A binder for this amidohydrolase from Thermus scotoductus faces a mixed chemical problem. The site combines an exposed strand edge, a groove of aromatic and aliphatic side chains, and scattered charges, so a partner must cover greasy surface without leaving polar groups buried and unpaired.

Target sequence: MGVGSDGKRYIANNGEEILVFDRHIHSWDGNPENWRNRYGQGWIECVYDCHKSLSPKEYIWPQEKFQKYGLDQTFKDLFEEGYVDVGIFQSTYLTEFIKNGFNTFEQNYLAKKVYPDRFIVNAGVDPRAREPAFEYLRRLKREYEL

The starting minibinder, 78 residues long: KKKKILVIDNMPSSSSGFSFSSMFKDMERNLKLVEKLFKNDDPEVIKRLKKRVFRNLMHSIMDILAFPLGHFFIHIII

Predicted starting complex, target first:
């Protein structure tokens, strides 16, 4: 008996409910229409080459599929297939290379608006202003057994 | 009573931790944690969570490659 009342939450054999967080996800738009210049193309090809070289063979995607990772694919991977309850978005802008940004807070926040109970969205901050991120993590630790 | 939480944590540690070596160390840690926490329960949950851990590699690659470009941010959860 491993599936919870809402179909995605694990209930252990002793009746205990376990929430699963994926702490580090990105979304991105690396399609050619979004390449600002040759460095944008180089960025996408470099990331794809690393994916192809470093990922387990059965999980390697064609570049066309890999180079854009949007909300629909994120939802499928995390919540339908992956048995994850909440995903935590990161951002990586790269606007010098990618016209509208590669992975922006704004894109990630739109995903949270569509699925407010499924996503937590990180924002990029100066390293000297790191307390807001730690304060949220401290609150989660207080409220949940980790 | 508090609910239990599993966090799949693949963030590099400290300012010098952005490397492919640390990415694979994090992957191995997450795989062991999934096996330990669910070893006597539904094997389908283990299978799906392990696939999630393997899929996380493509997300970690983003941070590792962006770090030399100066695009490193401390994340604020909102």
């Amino acid at each position: 008996m491993g599936v919870g009342s809402d179909g995605k939450r694990y209930i252990a054999n002793n009746g205990e409910e376990i929430l699963v967080f994926d702490r580090h996800i990105h979304s991105w738009d690396g399609n050619p229409e979004n390449w600002r210049n040759r460095y944008g193309q180089g960025w996408i090809e470099c990331v794809y080459d690393c994916h192809k070289s470093l990922s387990p063979k059965e999980y390697i995607w064609p570049q066309e599929k890999f180079q854009k990772y949007g909300l629909d694919q994120t939802f499928k991977d995390l919540f339908e297939e992956g048995y994850v309850d909440v995903g935590i978005f990161q951002s990586t802008y790269l606007t010098e290379f990618i016209k509208n940004g590669f992975n922006t807070f704004e894109q990630n926040y739109l995903a949270k608006k569509v699925y407010p109970d499924r996503f937590i969205v990180n924002a990029g901050v100066d390293p000297r202003a790191r307390e807001p991120a730690f304060e949220y993590l401290r609150r989660l630790k207080r409220e949940y057994e980790l | 009573k508090k609910k239990k939480i599993l966090v799949i944590d693949n963030m590099p540690s400290s300012s010098s931790g952005f490397s492919f070596s640390s990415m694979f160390k994090d992957m191995e840690r997450n795989l062991k944690l999934v096996e330990k926490l669910f070893k006597n329960d539904d094997p389908e949950v283990i299978k799906r969570l392990k696939k999630r851990v393997f899929r996380n590699l493509m997300h970690s690659i983003m941070d590792i490659l962006a770090f030399p470009l100066g695009h490193f941010f401390i994340h604020i959860i909102i």

All structures and binding outcomes here come from computation, and none has been measured. Each design is made from the best one so far, called the template. Replacements always refer to the binder.

Following F54V/M58W/I76Y, how does the design compare with the template?

Result: It is predicted to bind worse. In the binder's second helix, Val54 keeps the contacts of Phe54, but Trp58 leaves target Trp28 and Tyr69 for His51, Ser55 and Tyr59. In the tail, Tyr76 loses the backbone hydrogen bond to target Ala123. Either disturbance could be responsible.

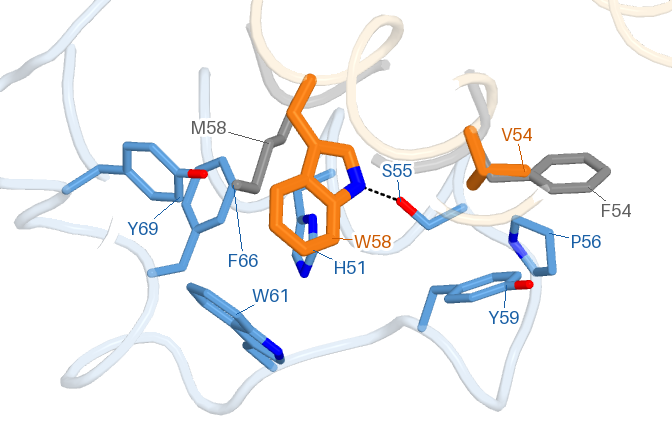
M58W and F54V are shown near target Pro56, Tyr59 and Trp61, with old side chains gray, new ones orange and target residues blue. Here and below, any dashes link polar atoms that lie close in one sampled model; the text follows the consensus of the predictions, so the two can differ.

If only designs that improve binding are kept, does K2H/R52K/I78Y qualify?

Result: It doesn't; predicted binding goes down. Lys52 in the second helix preserves arginine's salt bridge to target Asp22 and its contact with Leu78 and Val84. Binder positions 2 and 78, near the chain ends, hardly engage the target before or after, so the local contacts leave the decline unexplained.

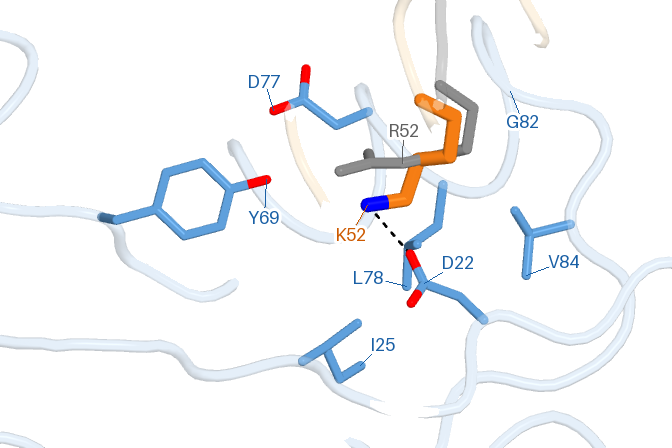
R52K is shown with target Asp22, Leu78 and Val84.

What effect does V7E/L65M have?

Result: The design probably matches the template in modelled binding. Glu7 on the binder's strand lies against target Arg23, as valine did. Met65, flexible and hydrophobic, covers the same target patch as leucine: Trp43, Cys46, Val47 and Cys50.

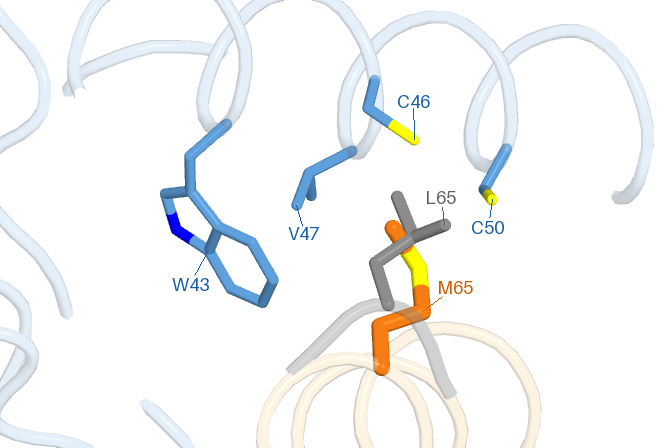
L65M is shown with target Trp43, Cys46, Val47 and Cys50.

With M23L/F54Y/I76V, how does binding compare?

Result: It is predicted to be comparable. Leu23 gives up only a faint contact with target Leu54, and Tyr54 still rests against target Pro56 and Tyr59. Val76, branched like isoleucine, retains the backbone bond to target Ala123.

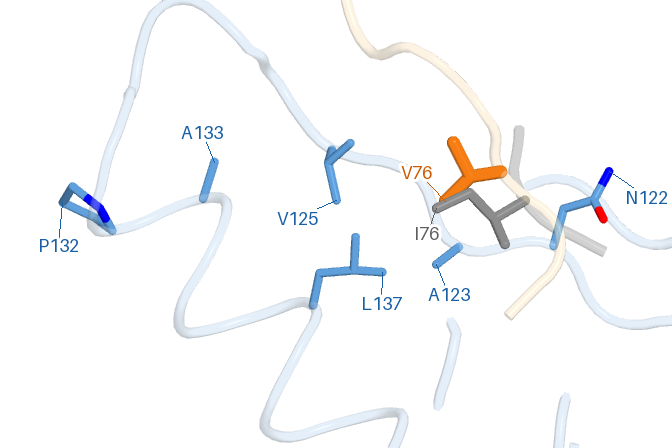
I76V is shown with target Asn122, Ala123 and Val125.

Does V45W/L49M earn a place by improving binding?

Result: It doesn't; predicted binding falls sharply. Binder Val45 and Leu49, a helical turn apart, both touch target Tyr83 in the template. Trp45 still meets target Tyr10 and Tyr83, while Met49 moves to target Val20. The bulk of tryptophan or the loss of leucine's fit may matter, though the contacts change little for so large a drop.

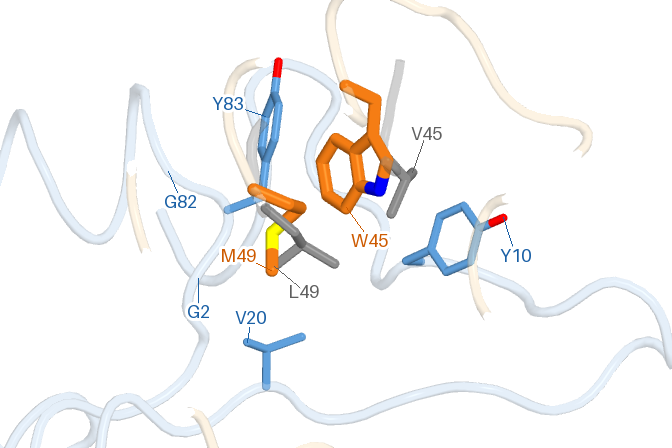
V45W and L49M are shown with target Tyr10, Val20 and Tyr83.

How would you rate H71Y/H75T against the template?

Result: The prediction is a probable tie. In the binder's tail, Tyr71 keeps target Leu94, reaches Arg128 and hydrogen-bonds to the backbone of Thr95 and Glu96. The shorter Thr75 loses histidine's hydrogen bond to target Gln90, so gain and loss may cancel.

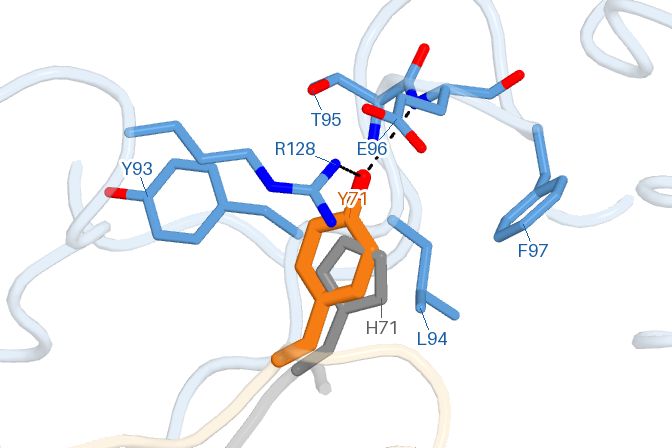
H71Y is shown with target Leu94, Thr95, Glu96 and Arg128.

After I5H/F20L/R52A, where does the design stand?

Result: It is expected to bind comparably. His5 stays against target Phe21 and adds Leu19, while Leu20 in the first helix lets go of target Leu54. Ala52 cannot form arginine's salt bridge to target Asp22, which suggests that the bridge is dispensable in this setting.

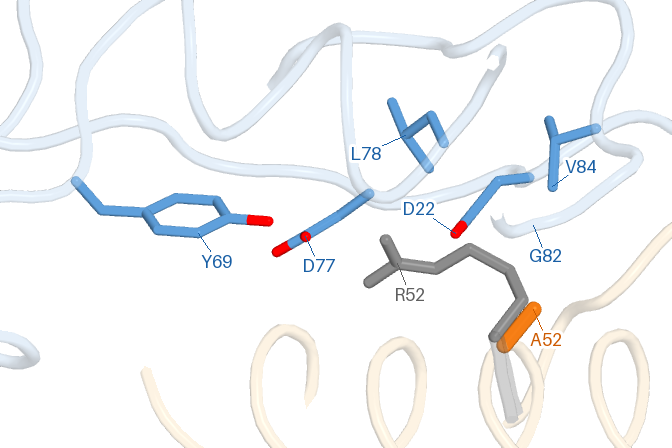
R52A is shown with target Asp22, Leu78 and Val84.

If stronger binding is the requirement, does I8V/F24Y meet it?

Result: It doesn't; predicted binding is flat. Val8 pairs with target Phe21 and Arg23 through backbone hydrogen bonds, which a smaller side chain can leave intact. Tyr24 loses phenylalanine's contact with target Leu54 at no evident net cost.

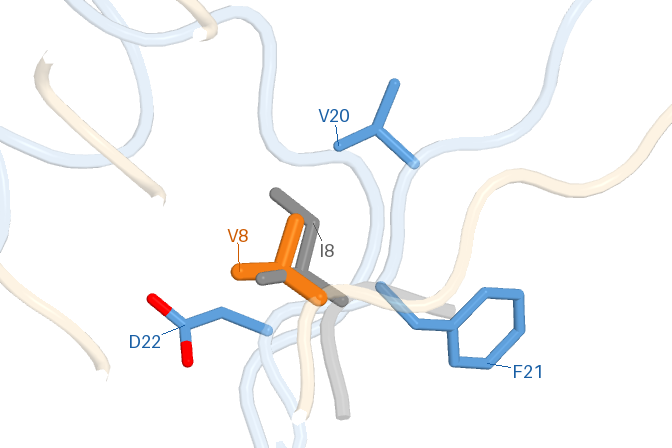
I8V is shown with target Val20, Phe21 and Asp22.

How does D41R/V45F affect the binder?

Result: It probably equals the template in computed binding. Binder Asp41, in a loop, hydrogen-bonds to target Tyr10 and Asn13, whereas the longer Arg41 bonds to the backbone of target Ile11. Phe45 keeps target Tyr10 but loses Tyr83, so an aromatic ring at binder position 45 can be tolerated, at least in this pairing.

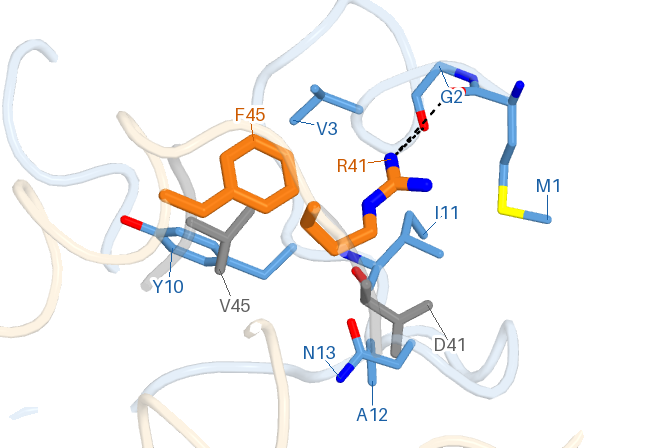
D41R and V45F are shown with target Tyr10, Ile11 and Ala12.

Following K3R/D41V, how does binding compare with the template's?

Result: It is modelled as comparable. Arg3 exchanges lysine's salt bridge to target Glu17 for simple contact with Glu17 and Leu19. Val41 touches target Asn13 but has no polar group to replace aspartate's hydrogen bonds. New contacts along the binder's strand may compensate.

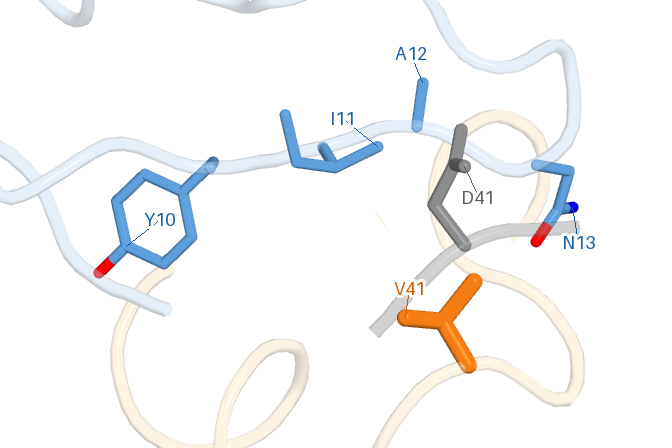
D41V is shown with target Tyr10, Ala12 and Asn13.

Does D9K/R52Y/I77L qualify as an improvement?

Result: It doesn't; computed binding stays level. Lys9 forfeits aspartate's salt bridge to target Arg23, as expected of a charge reversal. Tyr52 hydrogen-bonds to target Asp22 and covers Leu78 and Val84, filling much of arginine's role without a charge. Leu77 settles against target Ile120.

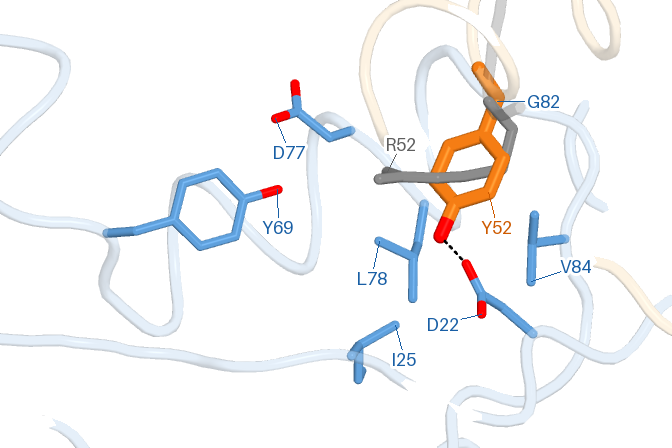
R52Y is shown with target Asp22, Asp77, Leu78 and Val84.

What does K39P/I74D do to binding?

Result: It is predicted to match the template. Binder loop position 39 has no lasting target contact with either residue. Asp74 loses isoleucine's backbone bond to target Val125 and its contact with Pro127, meeting Ala129 instead, so the tail appears able to rearrange.

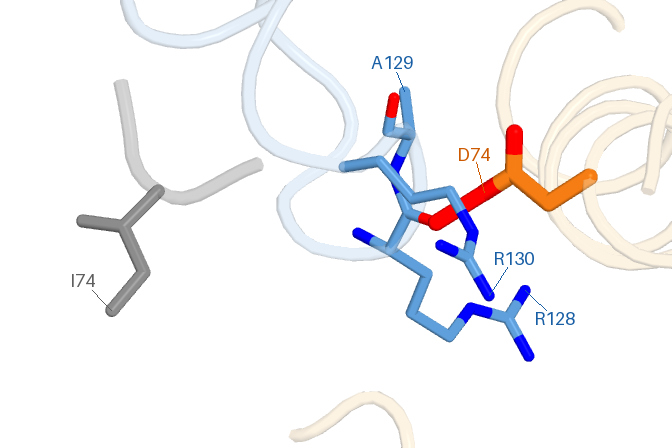
I74D is shown near target Arg128, Ala129 and Arg130, with the old binder laid onto the new pose.

With D41E/H71Y, how does the design compare?

Result: It is predicted to bind better, and it replaces the starting design as the template. Glu41 carries the same charge as aspartate on a longer arm, keeping hydrogen bonds to target Tyr10 and the Asn13 backbone. Tyr71 loses histidine's contact with target Leu94. The pose shifts, and binder Lys2 gains backbone pairing with target Glu17. That longer strand pairing may help, but neither replacement can be credited alone.

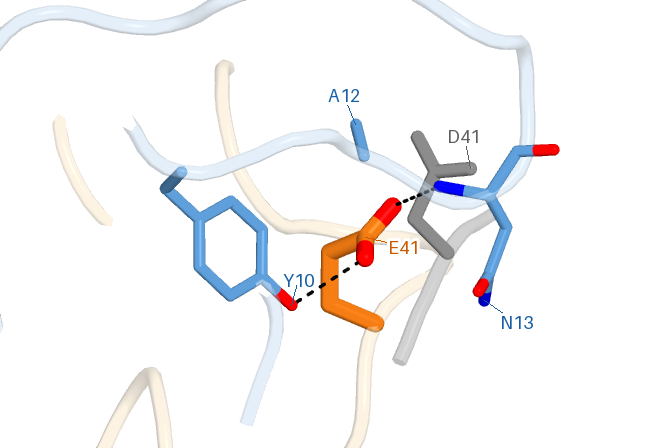
D41E is shown with target Tyr10, Ala12 and Asn13.

If only gains are carried forward, does F18L/E41D pass?

Result: It doesn't; predicted binding drops. Leu18 loses just a glancing loop contact with target Arg128. Asp41 still hydrogen-bonds to target Tyr10 and Asn13, yet the pairing of binder Lys2 with target Glu17 disappears. This hints that glutamate's reach supports the new pose, although F18L may contribute to the loss.

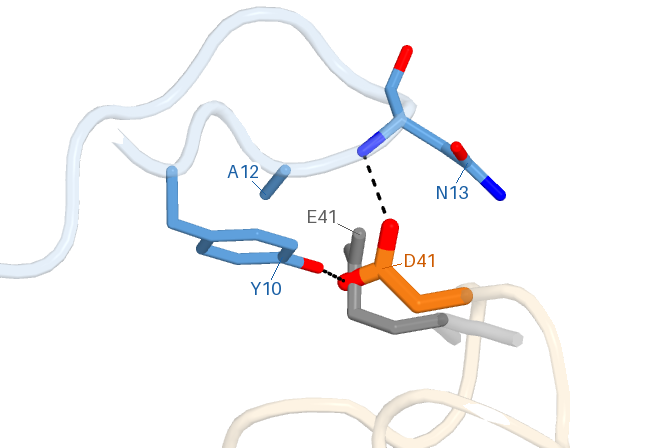
E41D is shown with target Tyr10, Ala12 and Asn13.

How would you judge L6R/F18L/L65A?

Result: It probably underperforms the template in modelled binding. Arg6 puts a charge where leucine lay against target Val20, and the backbone bond to target Phe21 is lost as the pose shifts. Ala65 still touches target Trp43, and Leu18 has no steady partner. Binder Ile8 also loses its backbone bond to target Arg23, making a frayed strand pairing a plausible cause.

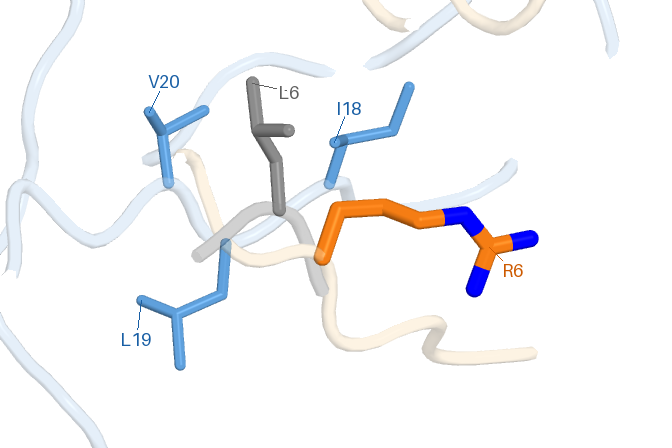
L6R is shown with target Ile18, Leu19 and Val20.

After F24M/L69I, how does binding compare?

Result: It is expected to be comparable. Met24 only grazes target Leu54, which phenylalanine covered more fully, while Ile69 retains leucine's contact with target Trp43. Both replacements stay hydrophobic, which may be why so little changes.

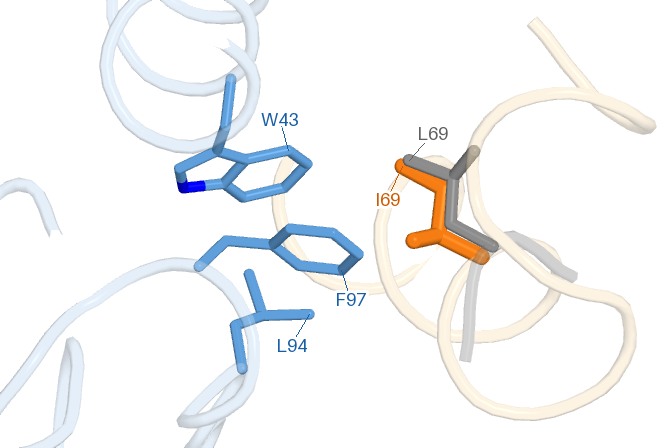
L69I is shown with target Trp43, Leu94 and Phe97.

Does F38W/F54Y clear the bar of better binding?

Result: It doesn't; computed binding goes down. Trp38 in the first helix keeps target Tyr10 and Ile18, and Tyr54 touches target Pro56 and Tyr59. However, the pose shifts and binder Lys2 loses its pairing with target Glu17. Since F54Y was tolerated in an earlier design, the larger ring at 38 is the likelier cause, though it is not tested alone.

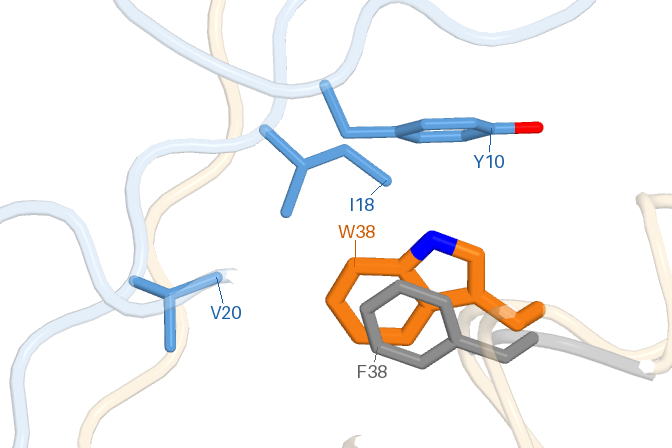
F38W is shown with target Tyr10, Ile18 and Val20.

What effect does K3P/N10S/L37F have?

Result: The design is predicted to outperform the template and takes its place. Pro3 lies against target Leu19 as well as Glu17. Where binder Asn10 had no steady partner, the smaller Ser10 hydrogen-bonds to target His24 through both backbone and side chain. Phe37, like leucine, only brushes target Ile18. The new bonds may anchor the loop after the binder's strand, but the pose also shifts and the contributions cannot be separated.

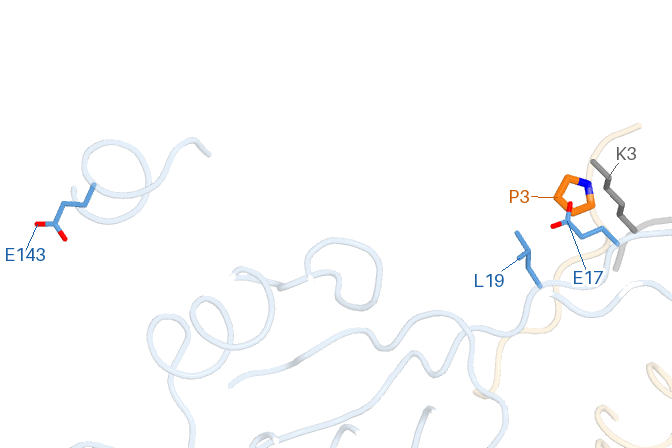
K3P is shown with target Glu17 and Leu19.

Following M58F/Y71D, how does the design compare?

Result: It is predicted to bind worse. The rigid Phe58 abandons target Trp28, Trp61 and Tyr69 for Cys50, His51 and Leu54, perhaps because it cannot bend among the rings as methionine does. Asp71 loses tyrosine's contacts with target Asp126 and Pro127, and binder Ser10 loses its bonds to target His24.

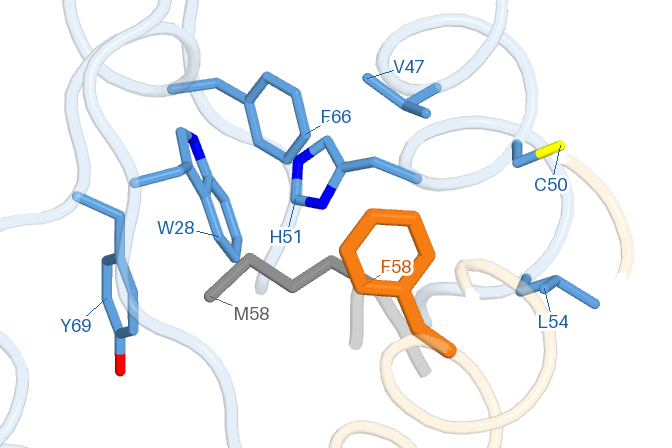
M58F is shown with target Trp28, Cys50, His51, Leu54 and Phe66.

The best design overall carries K3P/N10S/L37F/D41E/H71Y. It is predicted to bind far better than the start, and its interface is modelled with confidence.

Its sequence: KKPKILVIDSMPSSSSGFSFSSMFKDMERNLKLVEKFFKNEDPEVIKRLKKRVFRNLMHSIMDILAFPLGYFFIHIII

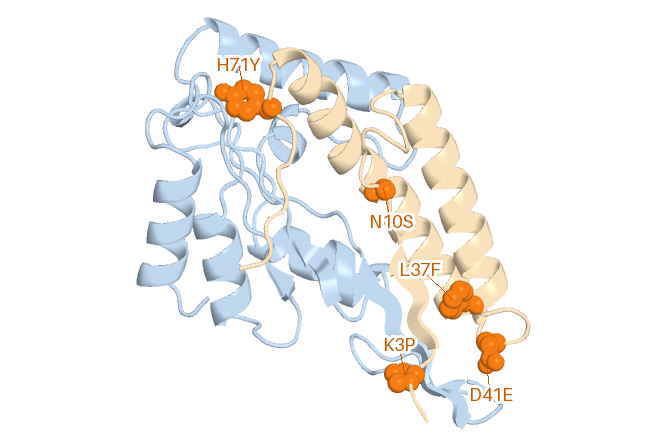
The whole final complex is shown with the target pale blue, the binder pale orange and the side chains that differ from the start as orange spheres.

The predictions favor a binder whose strand, residues 4 to 8, pairs with the target backbone from Glu17 to Arg23, with hydrophobic Leu6 over target Val20. Its second helix supplies nonpolar Met58, Ile61, Met62 and Leu65 to the groove, while binder Asn56, His59 and Asp63 hydrogen-bond around target Asp22, His24 and His26. The gains come with Glu41 beside target Tyr10 and Asn13, introduced with Tyr71, and with Pro3 and a small polar Ser10 flanking the strand, introduced with Phe37. Binder position 52 and parts of the tail accept varied chemistry in some combinations.

The predictions disfavor designs with an aromatic ring at binder position 58, arginine at 6, tryptophan at 38, or especially Trp45 paired with Met49. Each warning rests on replacements made together, so the cautious choice is to keep Leu6, Phe38, Val45, Leu49 and Met58.